Editing a minibinder against a DUF6916 domain-containing protein

The target was a DUF6916 domain-containing protein from Sphingomonadales.

Target sequence: MSDLTVDDFAVGEDYSVGAAEGLVLHLDLVQPLPQAVREGGGFRLEFVGPTAPVLPQAIYALSRDGEQRDIFLVPVARDARGVRYEAIFN

Starting binder sequence: QRFAGLSKEEKERVLEELYREVREKLKRRAGLPADKKDQILGHAQHTLEEGKEDLKAGKPPESHEESYERLLELIRALQ

Predicted structure:
């Protein structure tokens, strides 16, 4: 039942990570993927989290406003400002 | 194992083979819902495309070596 679209995500909002007490990821970027075969168009999300801990690639339960979604996240960058994670809907 | 020493064409074939291995492991994975498999496969495909573009653009090897490592990590996670 997972017809996730770009409208299910709000740029500039914070998401709680269900199994990680107090860990919040900030949705910083939504980027269209025009070559994707996904109905309604593909999209790419970038989340920013704290410098530590670094979440390994896995499926995480991300929550906002009482709604939870299982999202596959991959860490793709790390610097003094934090860790960036990518989710791809292709 | 020695991805860095391969030619451009060999690197592309290796990346494509790793992508196919991710696809095959996802196909056989029981207990993972189709939408989660689609997310993982979509990420693998994006990683492959970035690696191939970086090779064609002649970027420093760090960029496509990262693509190689990410695909390997996906395969390892799907063991």

Every structure here was computed, and every binding outcome was inferred from those models rather than measured.

Assuming the binder acquired Q39F, the complex was predicted to be far less stable. In the parent sequence, meaning the best design so far, Gln39 on helix 2 hydrogen-bonded to the backbone of target strand residues Asp70 and Phe72 and lay against target Phe89. The variant could not be placed reliably on the target, plausibly because a phenyl ring cannot replace those bonds.

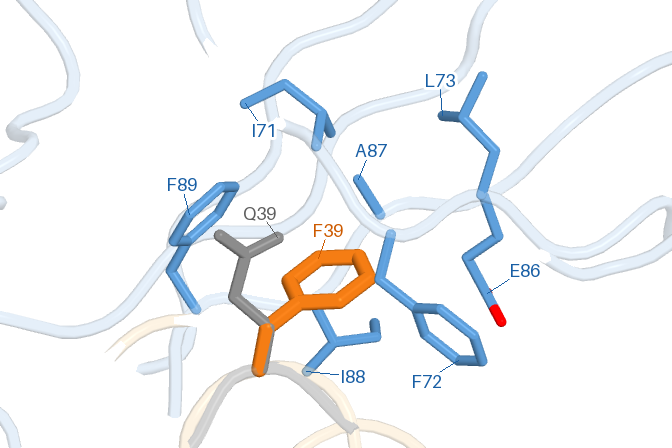
Q39F overlaid on the parent pose near target Phe72 and Phe89, with the old side chain gray, the new one orange and target residues blue. These views use one predicted model apiece and draw its polar contacts as dashes; the text counts only contacts that most of the models share.

Owing to Q39L+I40R, the modelled complex weakened greatly, and no dependable pose emerged. Leucine removed the amide of binder Gln39, while arginine put a charge where the neighboring Ile40 had rested against target Phe72. Either edit could have been responsible.

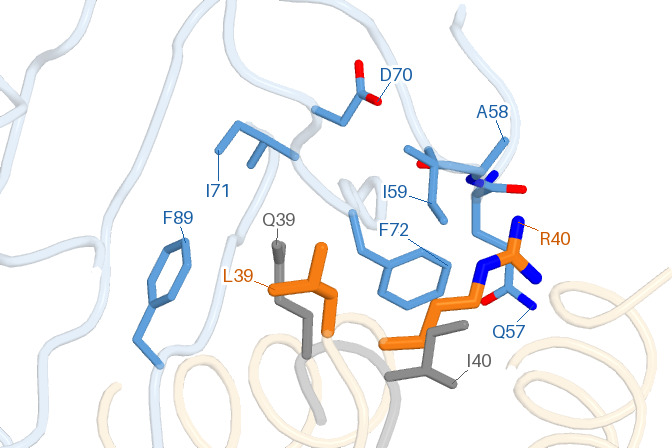
Q39L+I40R overlaid on the parent pose, with target Ile59, Asp70 and Phe72.

With E73D, the binder was expected to bind much as before. Glu73, on helix 3, had leaned against Gln57 in a target loop, and the shorter Asp73 made a backbone hydrogen bond to the same residue. This looked like an even trade, and the parent sequence was kept.

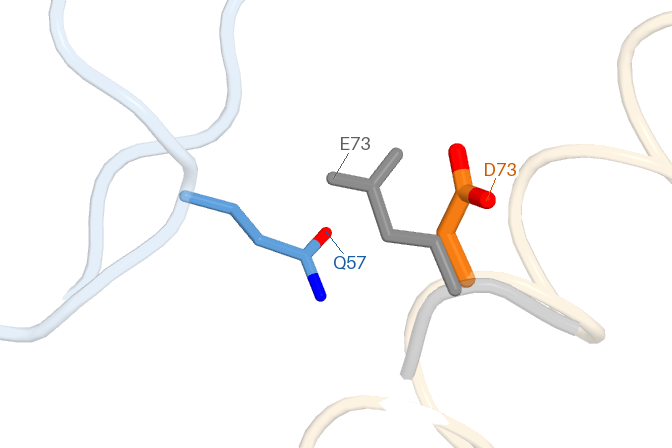
E73D beside target Gln57.

Assuming the binder took on E73M+L74Q, predicted stability stayed about the same. Met73 had no lasting target contact, and Gln74 touched target Ala58 instead of Leu74's partners, Gln57 and Phe72. Meanwhile, binder Leu71 met target Phe72 and binder Leu78 met target Ile59. These new helix contacts may have offset the losses, and neither edit was adopted.

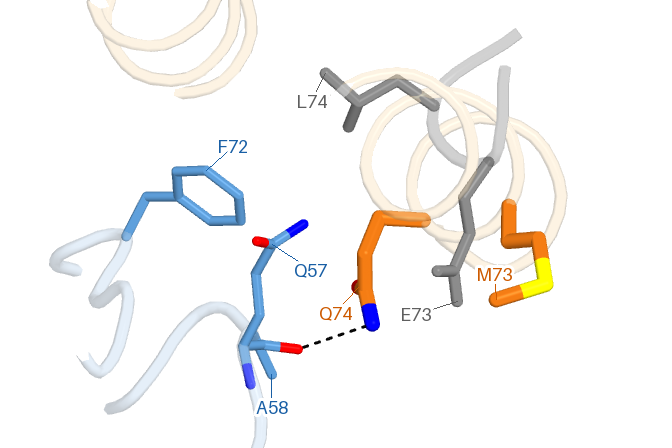
E73M+L74Q near target Gln57, Ala58 and Phe72, with the old binder laid onto the new pose.

Owing to G42A+R70H, the predicted complex weakened and its pose became uncertain. Gly42, on helix 2, had only grazed target Ile88 and Asn90, while Arg70, on helix 3, had lain against target Val76. An added methyl group might have crowded the interface, or histidine might have lacked arginine's reach, but the pair left the cause unresolved.

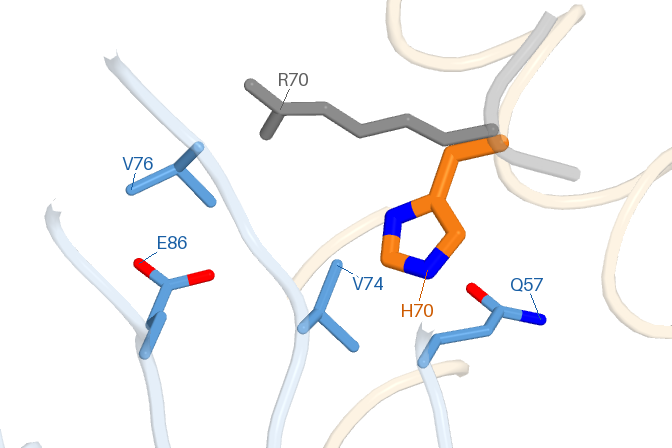
R70H near target Val74, Val76 and Glu86.

With H46Y, the binder was predicted to bind more avidly. His46, on helix 2, had touched only target Ile88, whereas Tyr46 also reached target Leu33 and Arg44. The larger ring probably covered more of this strand surface, since tyrosine sits well against both aliphatic and arginine side chains. An unfavorable approach between binder Glu50 and target Glu86 also disappeared. This variant became the parent sequence.

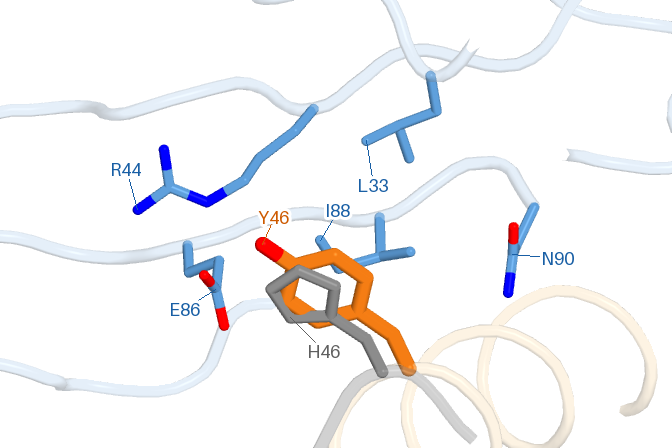
H46Y with target Leu33, Arg44 and Ile88.

Assuming the binder gained H43F+R70L, the complex was computed to be about as stable as before. On helix 2, Phe43 kept the contacts of His43 with target Phe72, Val74 and Ile88 but lost its hydrogen bond to target Glu86. Arg70 had touched target Val76 and, in this parent, formed a salt bridge with Glu86, while Leu70 merely brushed target Val74. Better nonpolar packing may have compensated for the lost polar links. The pair was not retained.

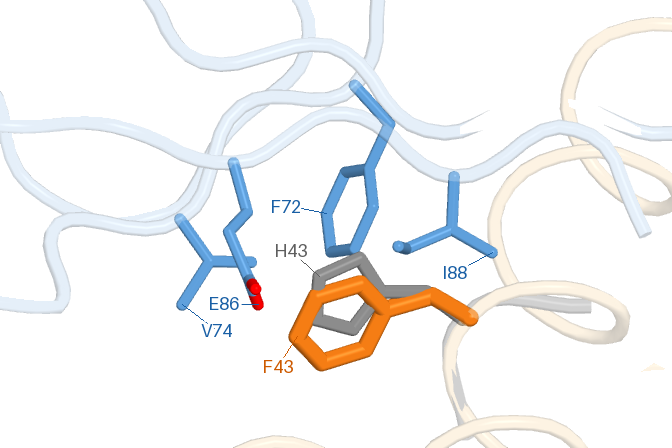
H43F among target Phe72, Val74, Glu86 and Ile88.

Owing to K36H, the modelled complex strengthened. Lys36, on helix 2, had rested against target Ile59 and Asp70, forming a salt bridge with the latter. His36 kept both partners and hydrogen-bonded to Asp70, perhaps with an advantage from being more compact and less flexible. Binder Gln39 gained contact with target Phe72 and binder His43 with target Glu86, although binder Leu74 left target Gln57. The edit joined H46Y in the parent sequence.

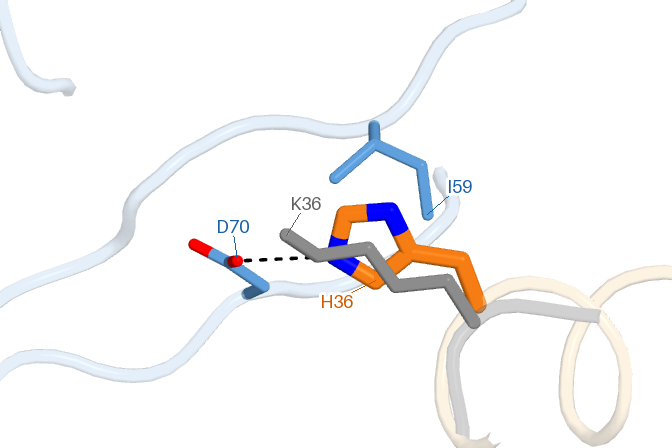
K36H beside target Ile59 and Asp70.

With Q39L+I40F, the binder was expected to bind far less avidly. Leu39 touched target Ile59, Asp70 and Phe89, and Phe40 added target Ile59 to Ile40's contact with Phe72, but the backbone hydrogen bonds of Gln39 were gone. Binder Asp35 also lost target Ser2, and binder Tyr46 lost target Arg44. Added nonpolar contact apparently could not replace those bonds, though the share due to I40F was unknown.

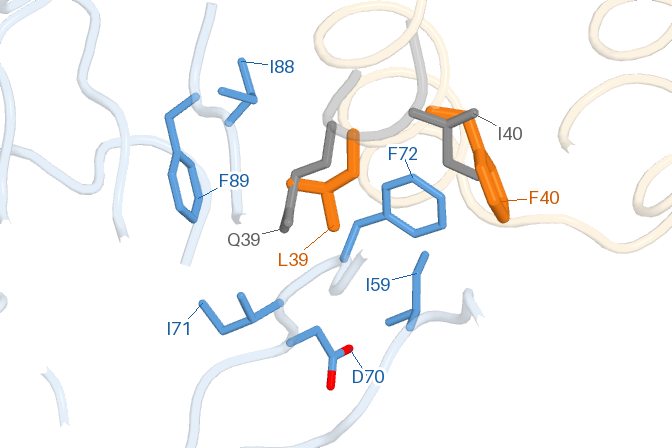
Q39L+I40F near target Ile59, Asp70, Phe72 and Phe89.

Assuming the binder carried Q39K, the complex was predicted to be much less stable. Lys39 touched target Ile59 and Asp70 and still bonded to the Asp70 backbone, but it lost the bond to target Phe72 and the contacts with Phe72 and Phe89. Lysine can only donate hydrogen bonds, whereas glutamine both donates and accepts, which likely mattered alongside a strand backbone.

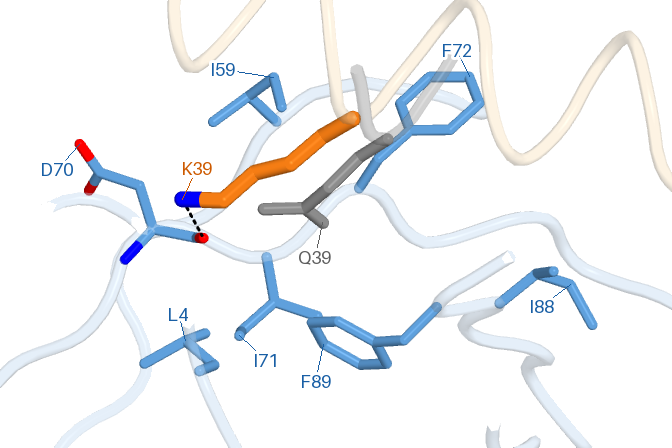
Q39K near target Ile59, Asp70, Phe72 and Phe89.

Owing to H43M, the computed complex grew stronger. In this parent, His43 touched target Phe72, Val74, Glu86 and Ile88 but showed no hydrogen bond to Glu86. Met43 exchanged the Glu86 contact for one with target Ala87 and kept the rest. A flexible, nonpolar side chain plausibly fitted this mostly hydrophobic patch better than a histidine lacking its bond. The edit was carried forward.

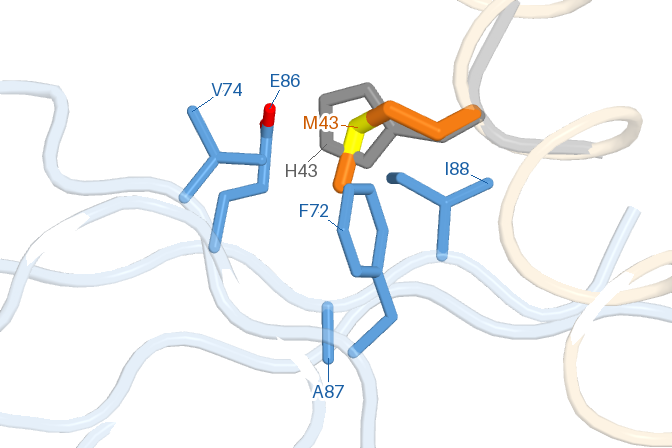
H43M among target Phe72, Val74, Glu86, Ala87 and Ile88.

With H36D, the binder was predicted to hold the target far more weakly. Asp36 still touched target Ile59, but it replaced the hydrogen bond to target Asp70 with a close approach of negative charges. Binder Gln39 also lost its bond to the Asp70 backbone, so repulsion may have disturbed the neighboring anchor. New contacts from binder Gly42 and Tyr46 to target Asn90 did not make up the difference.

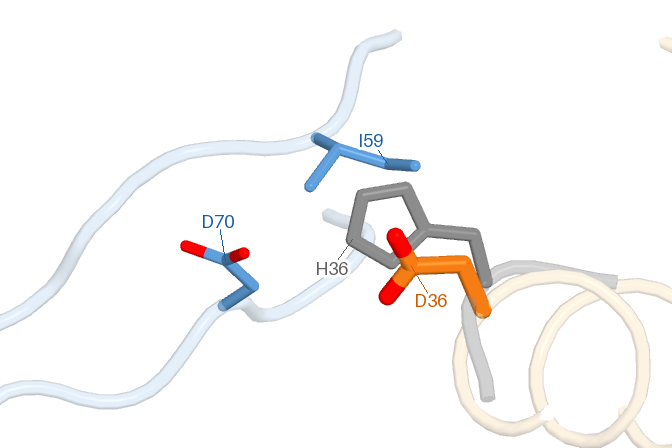
H36D beside target Ile59 and Asp70.

Assuming the binder acquired H36F, predicted stability fell sharply, and the model offered no trustworthy pose. Phenylalanine could in principle lie against target Ile59, as His36 did, but it has no polar group for target Asp70 and is bulkier. A ring alone therefore seemed insufficient here.

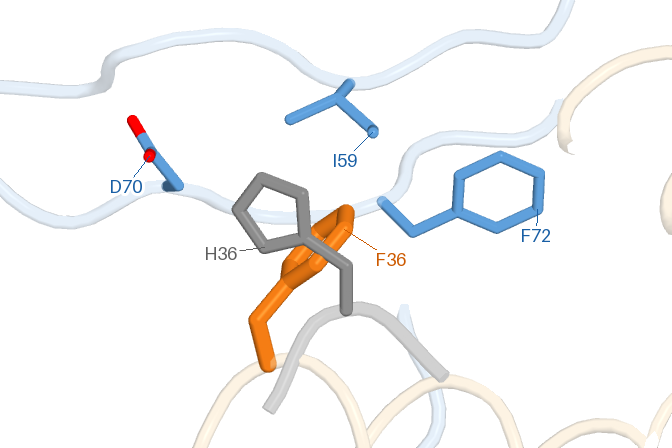
H36F near target Ile59, Asp70 and Phe72.

Owing to Q39H, the modelled complex weakened greatly, with the binder's placement left in doubt. Histidine can donate and accept hydrogen bonds, but its ring holds those groups in a different geometry from glutamine's amide. It probably could not reproduce the bonds of Gln39 to the backbone of target Asp70 and Phe72.

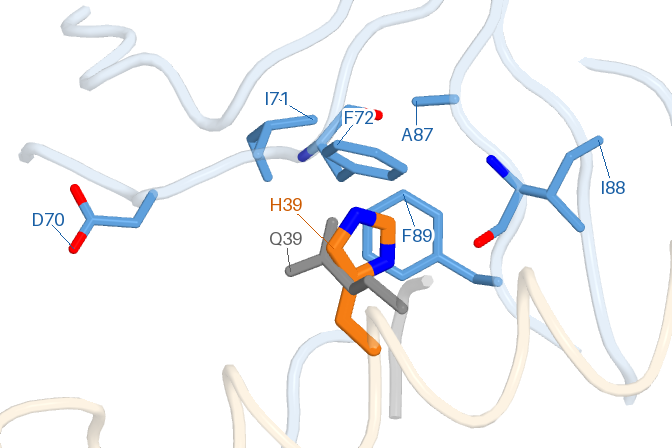
Q39H near target Asp70, Phe72 and Phe89.

With Y46L, the binder was expected to bind much less avidly, and no reliable pose was found. Tyr46 had spanned target Leu33, Arg44 and Ile88, and leucine is shorter and lacks a flat face. Together with the earlier gain over histidine, this suggested that the site rewarded a large aromatic ring more than simple hydrophobicity.

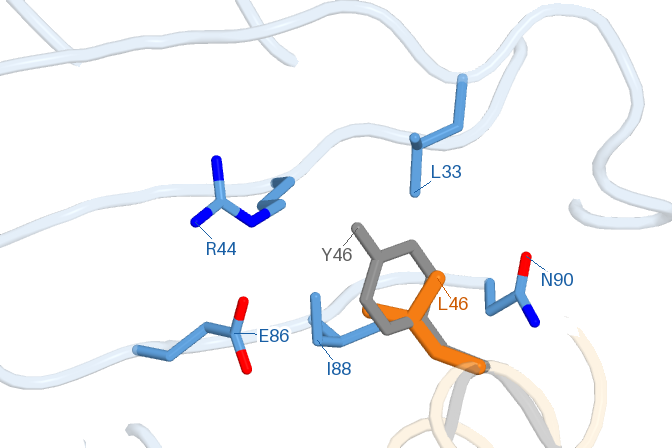
Y46L overlaid on the parent pose, with target Leu33, Arg44 and Ile88.

Assuming the binder took on M43H+L74M, the complex was predicted to be more stable. The restored His43 kept all of Met43's partners and hydrogen-bonded to target Glu86. On helix 3, Met74 reached target Gln57 as well as Phe72, which Leu74 had touched. Binder Gly42 gained a backbone hydrogen bond to target Asn90, and binder Arg70 traded its salt bridge with Glu86 for contacts with target Val74 and Val76.

This variant became the parent sequence. It differed only by L74M from the earlier parent with His36, His43 and Tyr46, which had already been surpassed, so methionine at 74 appeared helpful, perhaps through its longer reach. Whether histidine or methionine at 43 best accompanied it went untested.

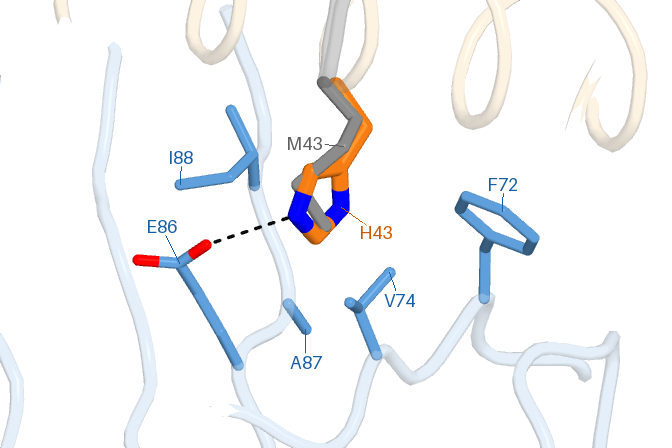
M43H among target Phe72, Val74, Glu86, Ala87 and Ile88.

Owing to Q39N, the computed complex became far weaker. Asn39 touched target Phe72 and Phe89 and hydrogen-bonded to the backbone of target Phe72 and Ile88, but no longer to that of Asp70. The amide was preserved on a side chain one carbon shorter, so the result suggested that reach and the particular backbone partners mattered. The parent sequence stood.

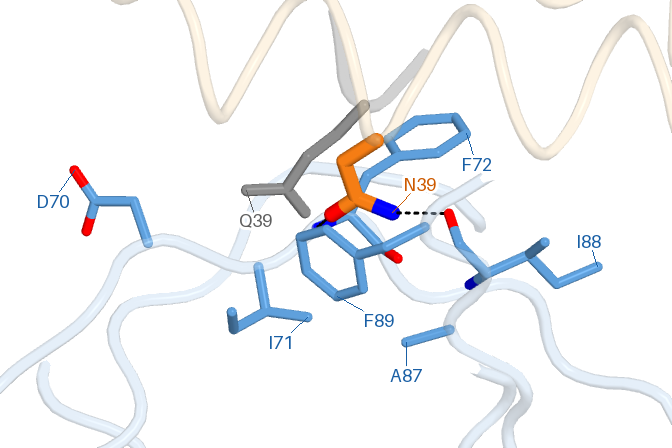
Q39N near target Asp70, Phe72, Ile88 and Phe89.

The best design overall carried K36H+H46Y+L74M, with position 43 back at its original histidine. It was predicted to bind far better than the starting binder, and its interface was modelled with confidence.

Final binder sequence: QRFAGLSKEEKERVLEELYREVREKLKRRAGLPADHKDQILGHAQYTLEEGKEDLKAGKPPESHEESYERLLEMIRALQ

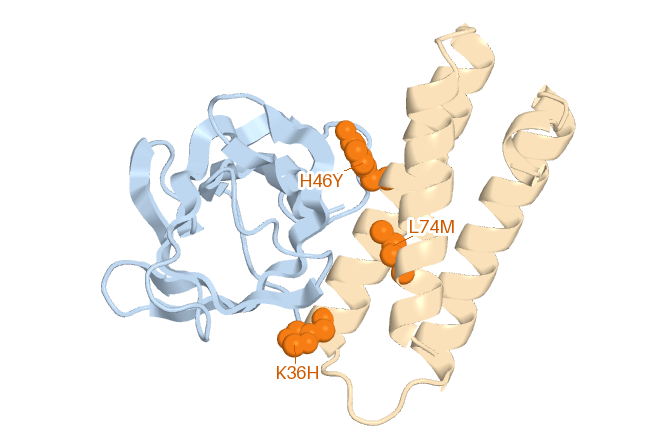
The final complex, with the target pale blue, the binder pale orange and the side chains that differ from the start as orange spheres.

The predictions favored a binder that laid helix 2 against the target's strands, anchored by glutamine at 39 bonding to the backbone of target Asp70 and Phe72. Every variant that replaced it fared far worse, even with another amide. At binder position 36 they favored histidine, which could touch target Ile59 while bonding to Asp70, over lysine, and they strongly disfavored aspartate and phenylalanine. At 46 they favored a large aromatic side chain, tyrosine, across target Leu33, Arg44 and Ile88, with leucine a poor substitute.

Binder position 43 was more accommodating, with either methionine or a histidine bonded to target Glu86 covering target Phe72, Val74 and Ile88. Ile40 and Gly42 remained in place, though both were edited only in pairs and their requirements stayed uncertain. On helix 3, the predictions favored methionine at 74 against target Gln57 and Phe72, and tolerated changes at 73. Above all, they favored keeping the glutamine's backbone bonds, extending coverage of the nearby hydrophobic surface, and avoiding an acidic residue at 36, beside target Asp70.